# Shaping a nanobody against a bacterial clan AA aspartic protease

The target is a bacterial clan AA aspartic protease, possibly a single domain of it: MISGSVRNREAIIEIEVSAPGQPPQQVAAVIDTGYNGYLTLPGQLVTALRLPFVGHRRGTLADGSVTRLDVYLATVPWHGHPKEVLISQAAGAPLIGMSLLDGSRMTVDVVDGGDVTIDELP

The starting binder is a nanobody (VHH) of 119 residues: QVQLVESGGGLVQAGGSLRLSCGASGTTISSLSMGWYRQASGKQRELVASIYPDGDTIYADSVKGRFTISRDNAKNTVYLQMNSLKPEDTAVYYCKALDVDGDDPRTYWGQGTQVTVSS

A model of the two together, with the target as the first chain:
Amino acid sequence: MISGSVRNREAIIEIEVSAPGQPPQQVAAVIDTGYNGYLTLPGQLVTALRLPFVGHRRGTLADGSVTRLDVYLATVPWHGHPKEVLISQAAGAPLIGMSLLDGSRMTVDVVDGGDVTIDELP
Amino acid sequence: QVQLVESGGGLVQAGGSLRLSCGASGTTISSLSMGWYRQASGKQRELVASIYPDGDTIYADSVKGRFTISRDNAKNTVYLQMNSLKPEDTAVYYCKALDVDGDDPRTYWGQGTQVTVSS
Repeated sequence: MISGSVRNREAIIEIEVSAPGQPPQQVAAVIDTGYNGYLTLPGQLVTALRLPFVGHRRGTLADGSVTRLDVYLATVPWHGHPKEVLISQAAGAPLIGMSLLDGSRMTVDVVDGGDVTIDELP
Repeated sequence: QVQLVESGGGLVQAGGSLRLSCGASGTTISSLSMGWYRQASGKQRELVASIYPDGDTIYADSVKGRFTISRDNAKNTVYLQMNSLKPEDTAVYYCKALDVDGDDPRTYWGQGTQVTVSS
């Protein structure tokens, strides 16, 4: 079970992010169900983690706009297993998208300090 | 249709060397992330080495200094030079290609080639 909390009306979880073969770093990320990718990170963090560049793709943001995003590769422990995760570089807070949440049930108590839980679907 | 075909596996004594090849068809590897993974019996598949579109490489700690990944774009082929082989390197080795350009990221795997290192 992955868990976090609601702060400032954002559902936030902490995840471990690493380059392949590197030690992980804890990252606080906001869950964004309007983002269809895996995970966004700001460029400062992509550089600090030394994430390898793997290409470009189009990203669709929550407001429906389309942008071109640089894509990097990371490993994230997810539901107890290391998972290769595509990282889109974007300004702002790290965002968890629907591609990372795929196969999960998310429950959010939408109040300040409310619980966030993410469980693996059978 | 993209295909990856590994070759060069086999039986070798500890301390020996092998060179694995991964030939690609149906795509051009120069802009792809290419990697070698291995899976020992009863274990999860693990990264061995990767080469990325900008030429950077990453190696698992267990193989650093012994293995070298390289790419020949003219032959559309990725290599893994394995030196100073140990029994714990025994595994099936898989070639992987990752194509993230455009709207549909795709991962391609080869069939695998067995490497067996005798003590």

Residues are numbered sequentially along each chain, not by an antibody scheme. All structures and outcomes here are computational predictions, untested by experiment.

The site centers on the target strand from V54 to R57, the loop residues P52 and F53 before it, and neighboring strands carrying V71, E84 and L86. The target's P20 loop lies to one side. In the starting model, the binder's CDR2 covers target P20 and P52 to V54, CDR3 lies along the strands, and binder K96 forms a salt bridge with target E84. Each variant is compared with the parent, the best design up to that point.

## The CDR3 tip and the CDR2 face

The first variant, D101V/G102T, ranks lower than the parent. Both original CDR3 residues only graze the target, near H56, and the variant cannot be placed with confidence. Those light contacts explain little. Glycine permits turns that β-branched residues such as valine and threonine resist, so the pair may disturb the loop's shape.

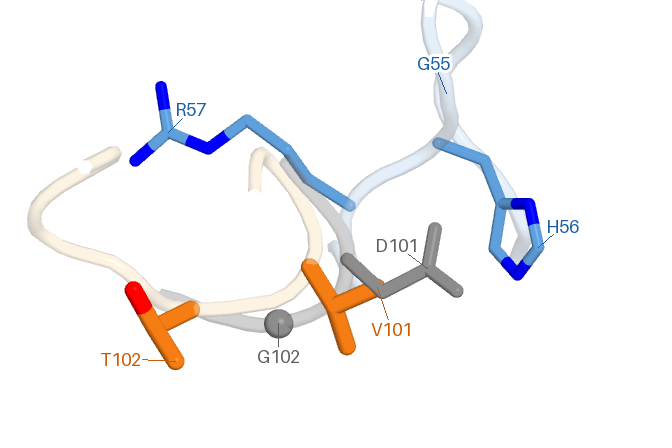
D101V/G102T beside target G55, H56 and R57, with old side chains in gray, new ones in orange and target residues in blue. These views use one predicted model apiece and draw its polar contacts as dashes; the text goes by what most predictions agree on, which may be fewer bonds.

Y52V/K96R leaves the ranking essentially unchanged, and the parent is retained. Binder Y52 rests against target P52 and V54, whereas the smaller valine meets F53, G55 and H56 in a shifted pose. The arginine preserves the salt bridge to target E84 and also reaches L73. Elsewhere, gains and losses appear to cancel: binder D103 gains a hydrogen bond to target N36, for example, while binder Y37 loses one to E84.

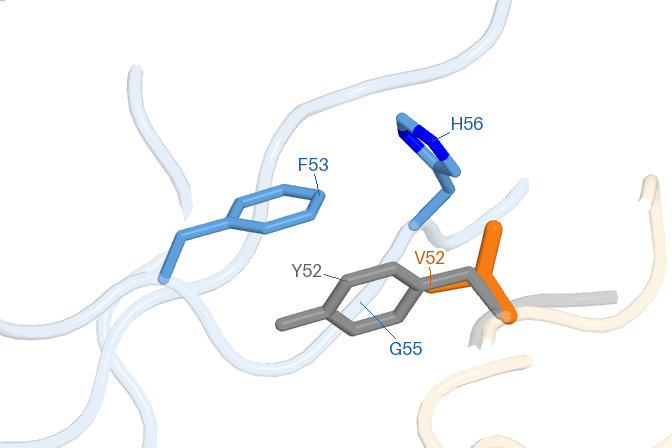
Y52V near target F53, G55 and H56, with the old binder superimposed on the new pose.

With I58Y, predicted affinity increases greatly, and this variant becomes the parent. The CDR2 isoleucine touches target P20 and P52, while the tyrosine lies against P20 and G21. Proline and glycine offer a compact, exposed surface that suits a flat ring, so the longer side chain probably fits this loop more closely.

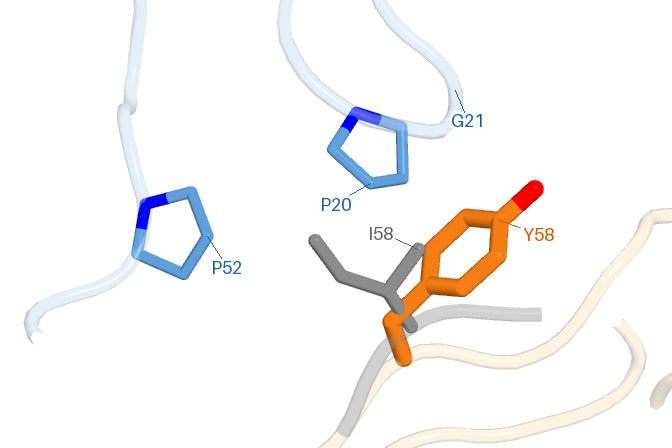
I58Y with target P20, G21 and P52.

D56G/Y58F/R106Y is strongly disfavored by the calculation. Binder D56 and R106 have no stable contact with the target, and Y58F removes only the hydroxyl from the ring beside target P20 and G21, yet the variant has no reliable pose. The hydroxyl may matter, or the other mutations may alter the loops; this variant cannot separate the possibilities.

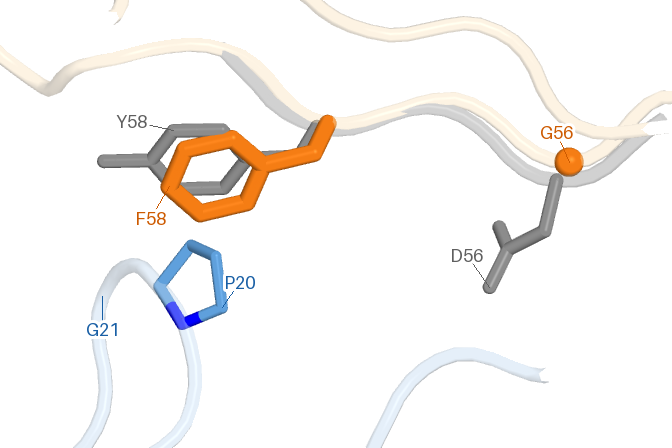
Y58F and D56G near target P20 and G21, with the variant superimposed on the parent's pose.

## The loops around target V54

S31T has no appreciable predicted effect and is not carried forward. The CDR1 serine makes no lasting contact, and the threonine just brushes target V54. An extra methyl group at the rim of the interface seems to bury too little to matter.

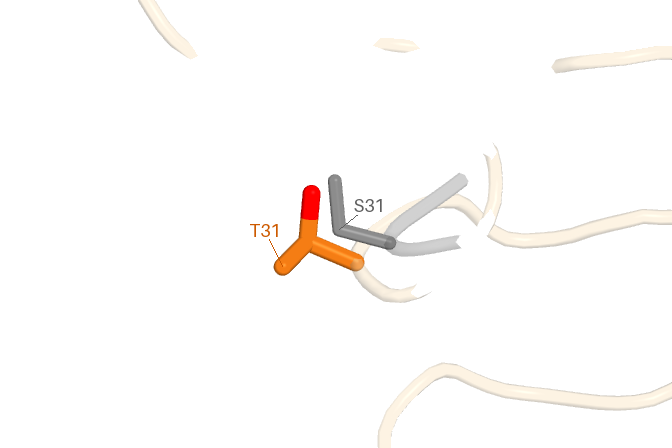
S31T, with no target residue near enough to be drawn.

For Y52K/V100T, the predicted effect is strongly negative. In the parent, binder Y52 covers target P52 and V54, and binder V100 sits among target V54, G55, V71 and L86. The variant yields no dependable binding geometry. Threonine has nearly the shape of valine but brings a hydroxyl into nonpolar surroundings, and lysine replaces a ring with a charge. Either could make burial costly.

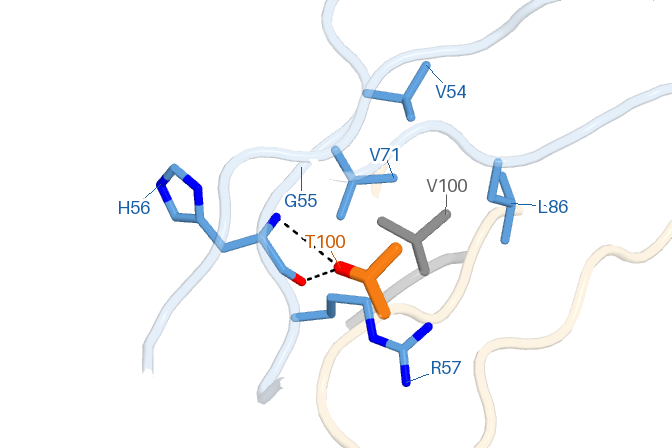
V100T among target V54, G55, H56, R57, V71 and L86.

Predicted affinity decreases with P53L. The leucine touches target F53 and V54 just as the proline does, but framework residue L47 loses its contact with target P20. Proline restricts the backbone and may hold CDR2 in a shape that seats the whole binder well.

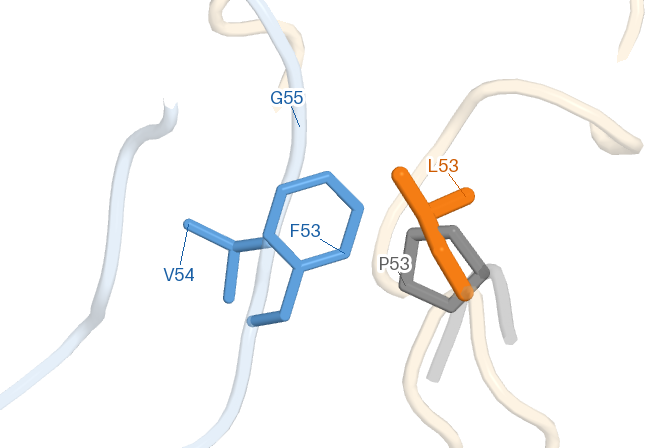
P53L against target F53, V54 and G55.

S33A/P105K ranks higher and becomes the parent. Binder residue 33 loosens its contact with target V54. In CDR3, the proline meets target R57 and L86, whereas the lysine extends along Y38, E84 and L86; a backbone hydrogen bond between binder D103 and target R57 is lost. The lysine's hydrocarbon stem and positive tip plausibly suit a leucine next to a glutamate, although no salt bridge is modelled and neither mutation is tested alone.

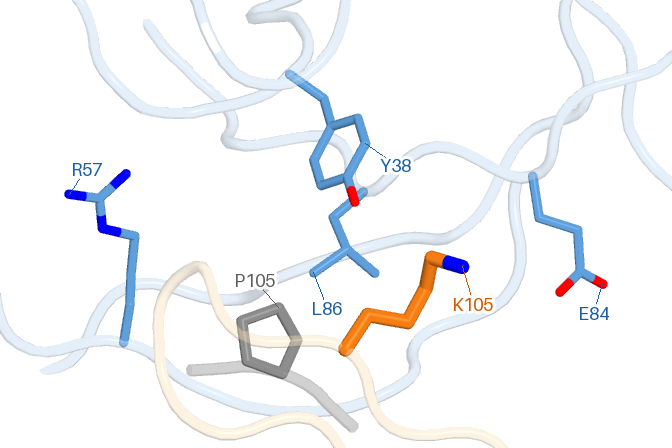
P105K with target Y38, R57, E84 and L86.

## The flanks at target P20 and R57

Y52R/Y58I/D103Y ranks far below the parent. It removes the binder's rings from target P52 and V54 and from P20 and G21, along with the salt bridge that binder D103 makes to target R57 in this parent. The variant's placement is too uncertain to give new contacts. Y58I reverses an earlier large gain, making it a likely contributor, but the other two mutations cannot be judged separately here.

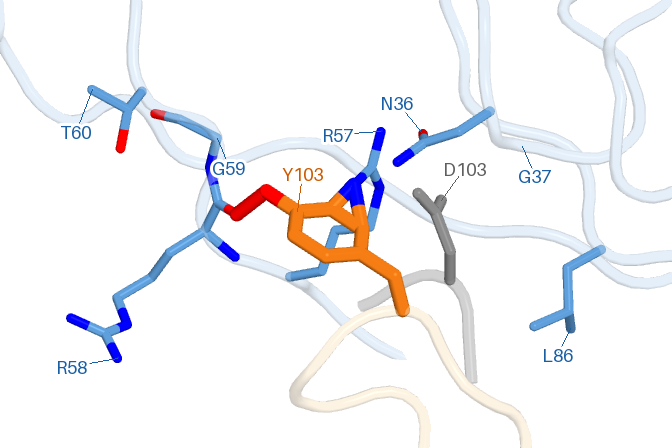
D103Y near target N36, G37, R57, R58, G59, T60 and L86.

The calculation favors T57I/Y58R, which becomes the parent. Binder residue 57 has no persistent target contact before or after. At position 58, the arginine gives up the tyrosine's contact with target G21, lies against P20 and P52, and forms hydrogen bonds to the backbone of target P20 and R50. A long side chain ending in hydrogen bond donors suits exposed backbone carbonyls, though an indirect contribution from T57I remains possible.

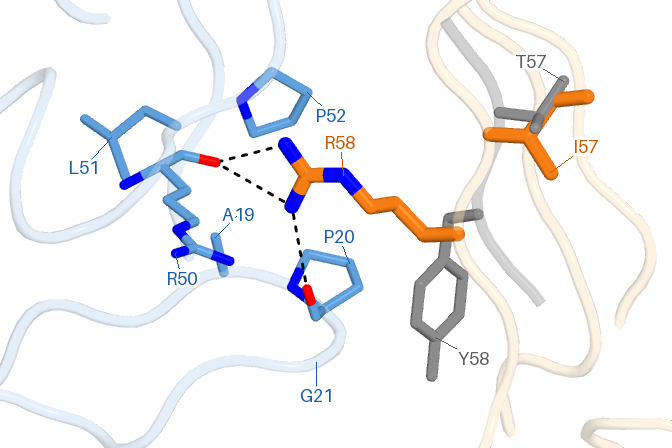
Y58R and T57I beside target A19, P20, G21, R50, L51 and P52.

The predicted effect of D54Y is negative. The binder's aspartate touches target F53, and the tyrosine adds V54, while binder D103 gains contact with target R57. However, binder P53 loses its contact with F53. The bulky ring may displace its neighbor, so that a larger footprint comes with a poorer fit.

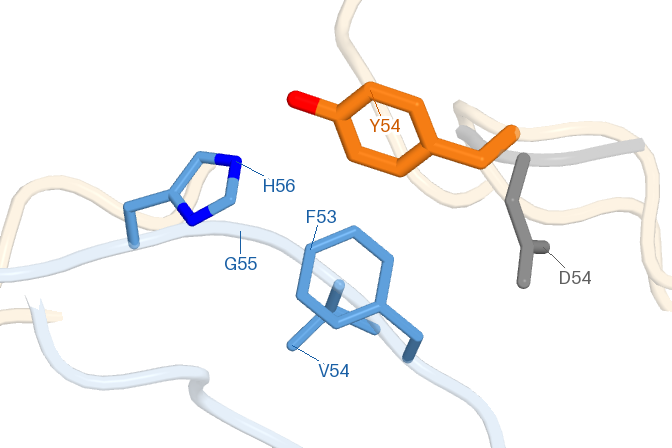
D54Y beside target F53, V54, G55 and H56.

With R58Y/D99E/D103Y, predicted affinity increases, and the variant takes over as parent. Binder residue 58 trades its backbone hydrogen bonds for the earlier ring contact with target P20 and G21. Residue 99 stays out of steady contact, and binder A33 settles against target V54. Binder Y103 exchanges the salt bridge for a broad contact with target Y35, N36, G37 and R57.

This new surface is a plausible source of the gain, since a ring can lie against both loop backbone and an arginine side chain, but the mutation is not isolated. Its presence here also suggests that the poor result of Y52R/Y58I/D103Y stems from the CDR2 mutations.

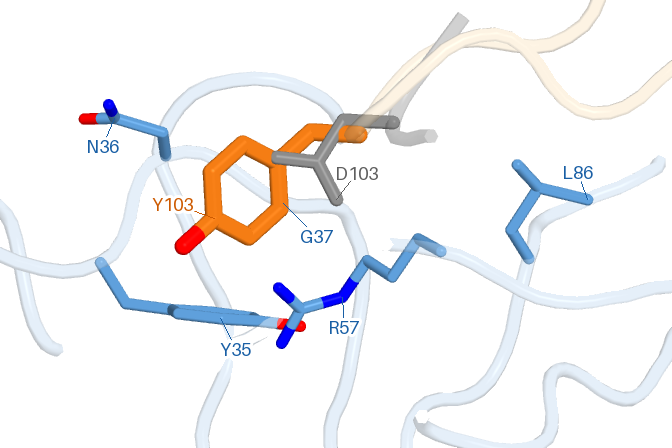
D103Y with target Y35, N36, G37, R57 and L86.

Y103F ranks level with the parent, so the tyrosine stays. The phenylalanine meets the same target residues, Y35, N36, G37 and R57. Whatever this position contributes therefore seems to come from the ring, with little help from the hydroxyl.

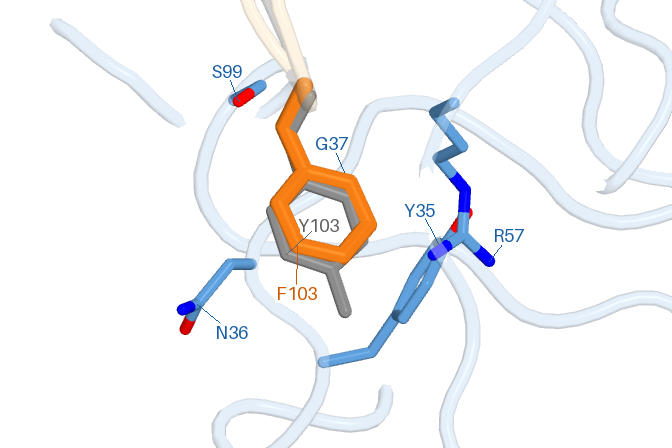
Y103F with target Y35, N36, G37, R57 and S99.

## The central patch from target F53 to L73

Predicted affinity decreases sharply with D54Y/L98N. Binder L98 bridges target V54 and L73; the asparagine leaves both and forms a hydrogen bond to E84. Binder Y54 spreads from target F53 onto V54 and G55, and binder D56 gains contacts with P52 and the F53 backbone. Meanwhile binder A33 and Y52 lose target V54, and binder P53 again loses F53. D54Y alone is disfavored in an earlier parent, and the larger drop here suggests an added cost from disrupting the nonpolar cluster.

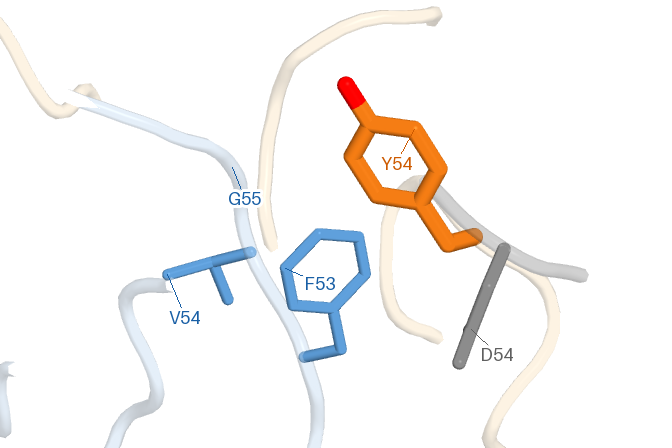
D54Y against target F53, V54 and G55.

P53N is disfavored by the calculation. The asparagine keeps the proline's contacts with target F53 and V54 and even adds a hydrogen bond to the V54 backbone, so the contacts do not account for the result. Since both leucine and asparagine rank lower here, the proline's rigidity is the likelier explanation.

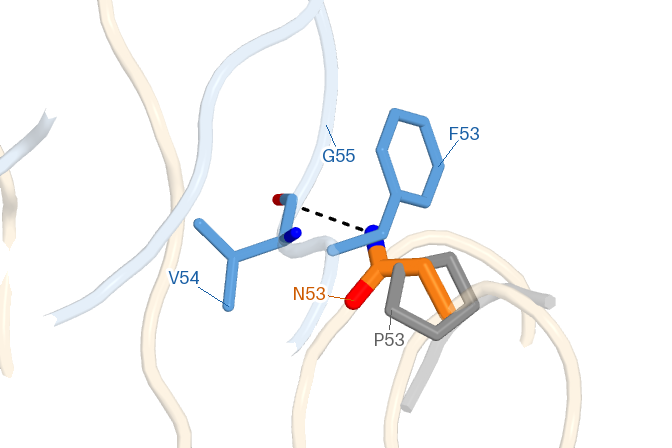
P53N beside target F53, V54 and G55.

L98Y ranks much lower than the parent. The tyrosine retains target L73, lies against E84 and forms a hydrogen bond to it, but loses V54. As with the asparagine, a polar bond to E84 appears to be poor compensation for the leucine's fit between two aliphatic side chains.

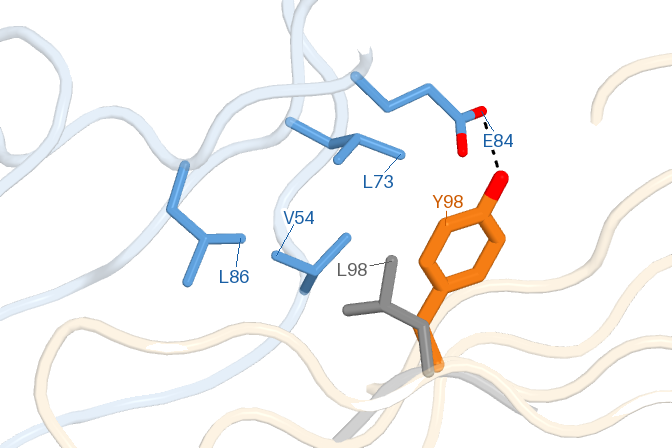
L98Y with target V54, L73, E84 and L86.

## The interface as a whole

The best design is the parent produced by R58Y/D99E/D103Y. It differs from the start by S33A/T57I/I58Y/D99E/D103Y/P105K, ranks far higher, and has a confidently predicted interface.

Its sequence is: QVQLVESGGGLVQAGGSLRLSCGASGTTISSLAMGWYRQASGKQRELVASIYPDGDIYYADSVKGRFTISRDNAKNTVYLQMNSLKPEDTAVYYCKALEVDGYDKRTYWGQGTQVTVSS

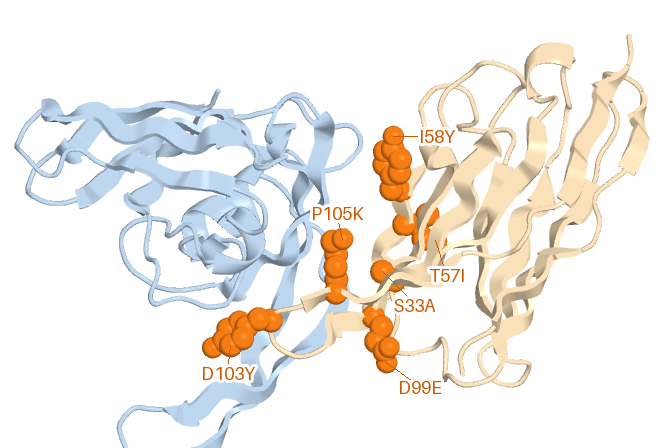
The whole final complex, with the target in pale blue, the binder in pale orange and side chains that differ from the start as orange spheres.

The predictions favor a close nonpolar fit around target V54, which binder A33, Y52, P53, L98 and V100 all touch. The clearest preferences are for proline at binder position 53 and leucine at 98. Y52 and V100 are sensible to retain, although they are changed only in combinations and valine at 52 is tolerated alongside K96R.

On the flanks, the predictions favor a long side chain at binder position 58 against the target's P20 loop: tyrosine ranks far above isoleucine, and arginine is a credible alternative. At binder position 103, tyrosine and phenylalanine serve equally against target Y35 to G37 and R57. Near target E84, the favored designs carry positive side chains, with K96 forming the salt bridge and K105 lying alongside.

The calculations argue against a bulky ring at binder position 54 and, less directly, against positive charge at 52, polarity at 100, and β-branched residues at 101 and 102. Above all, they disfavor gaining a hydrogen bond at the expense of the nonpolar fit around target V54.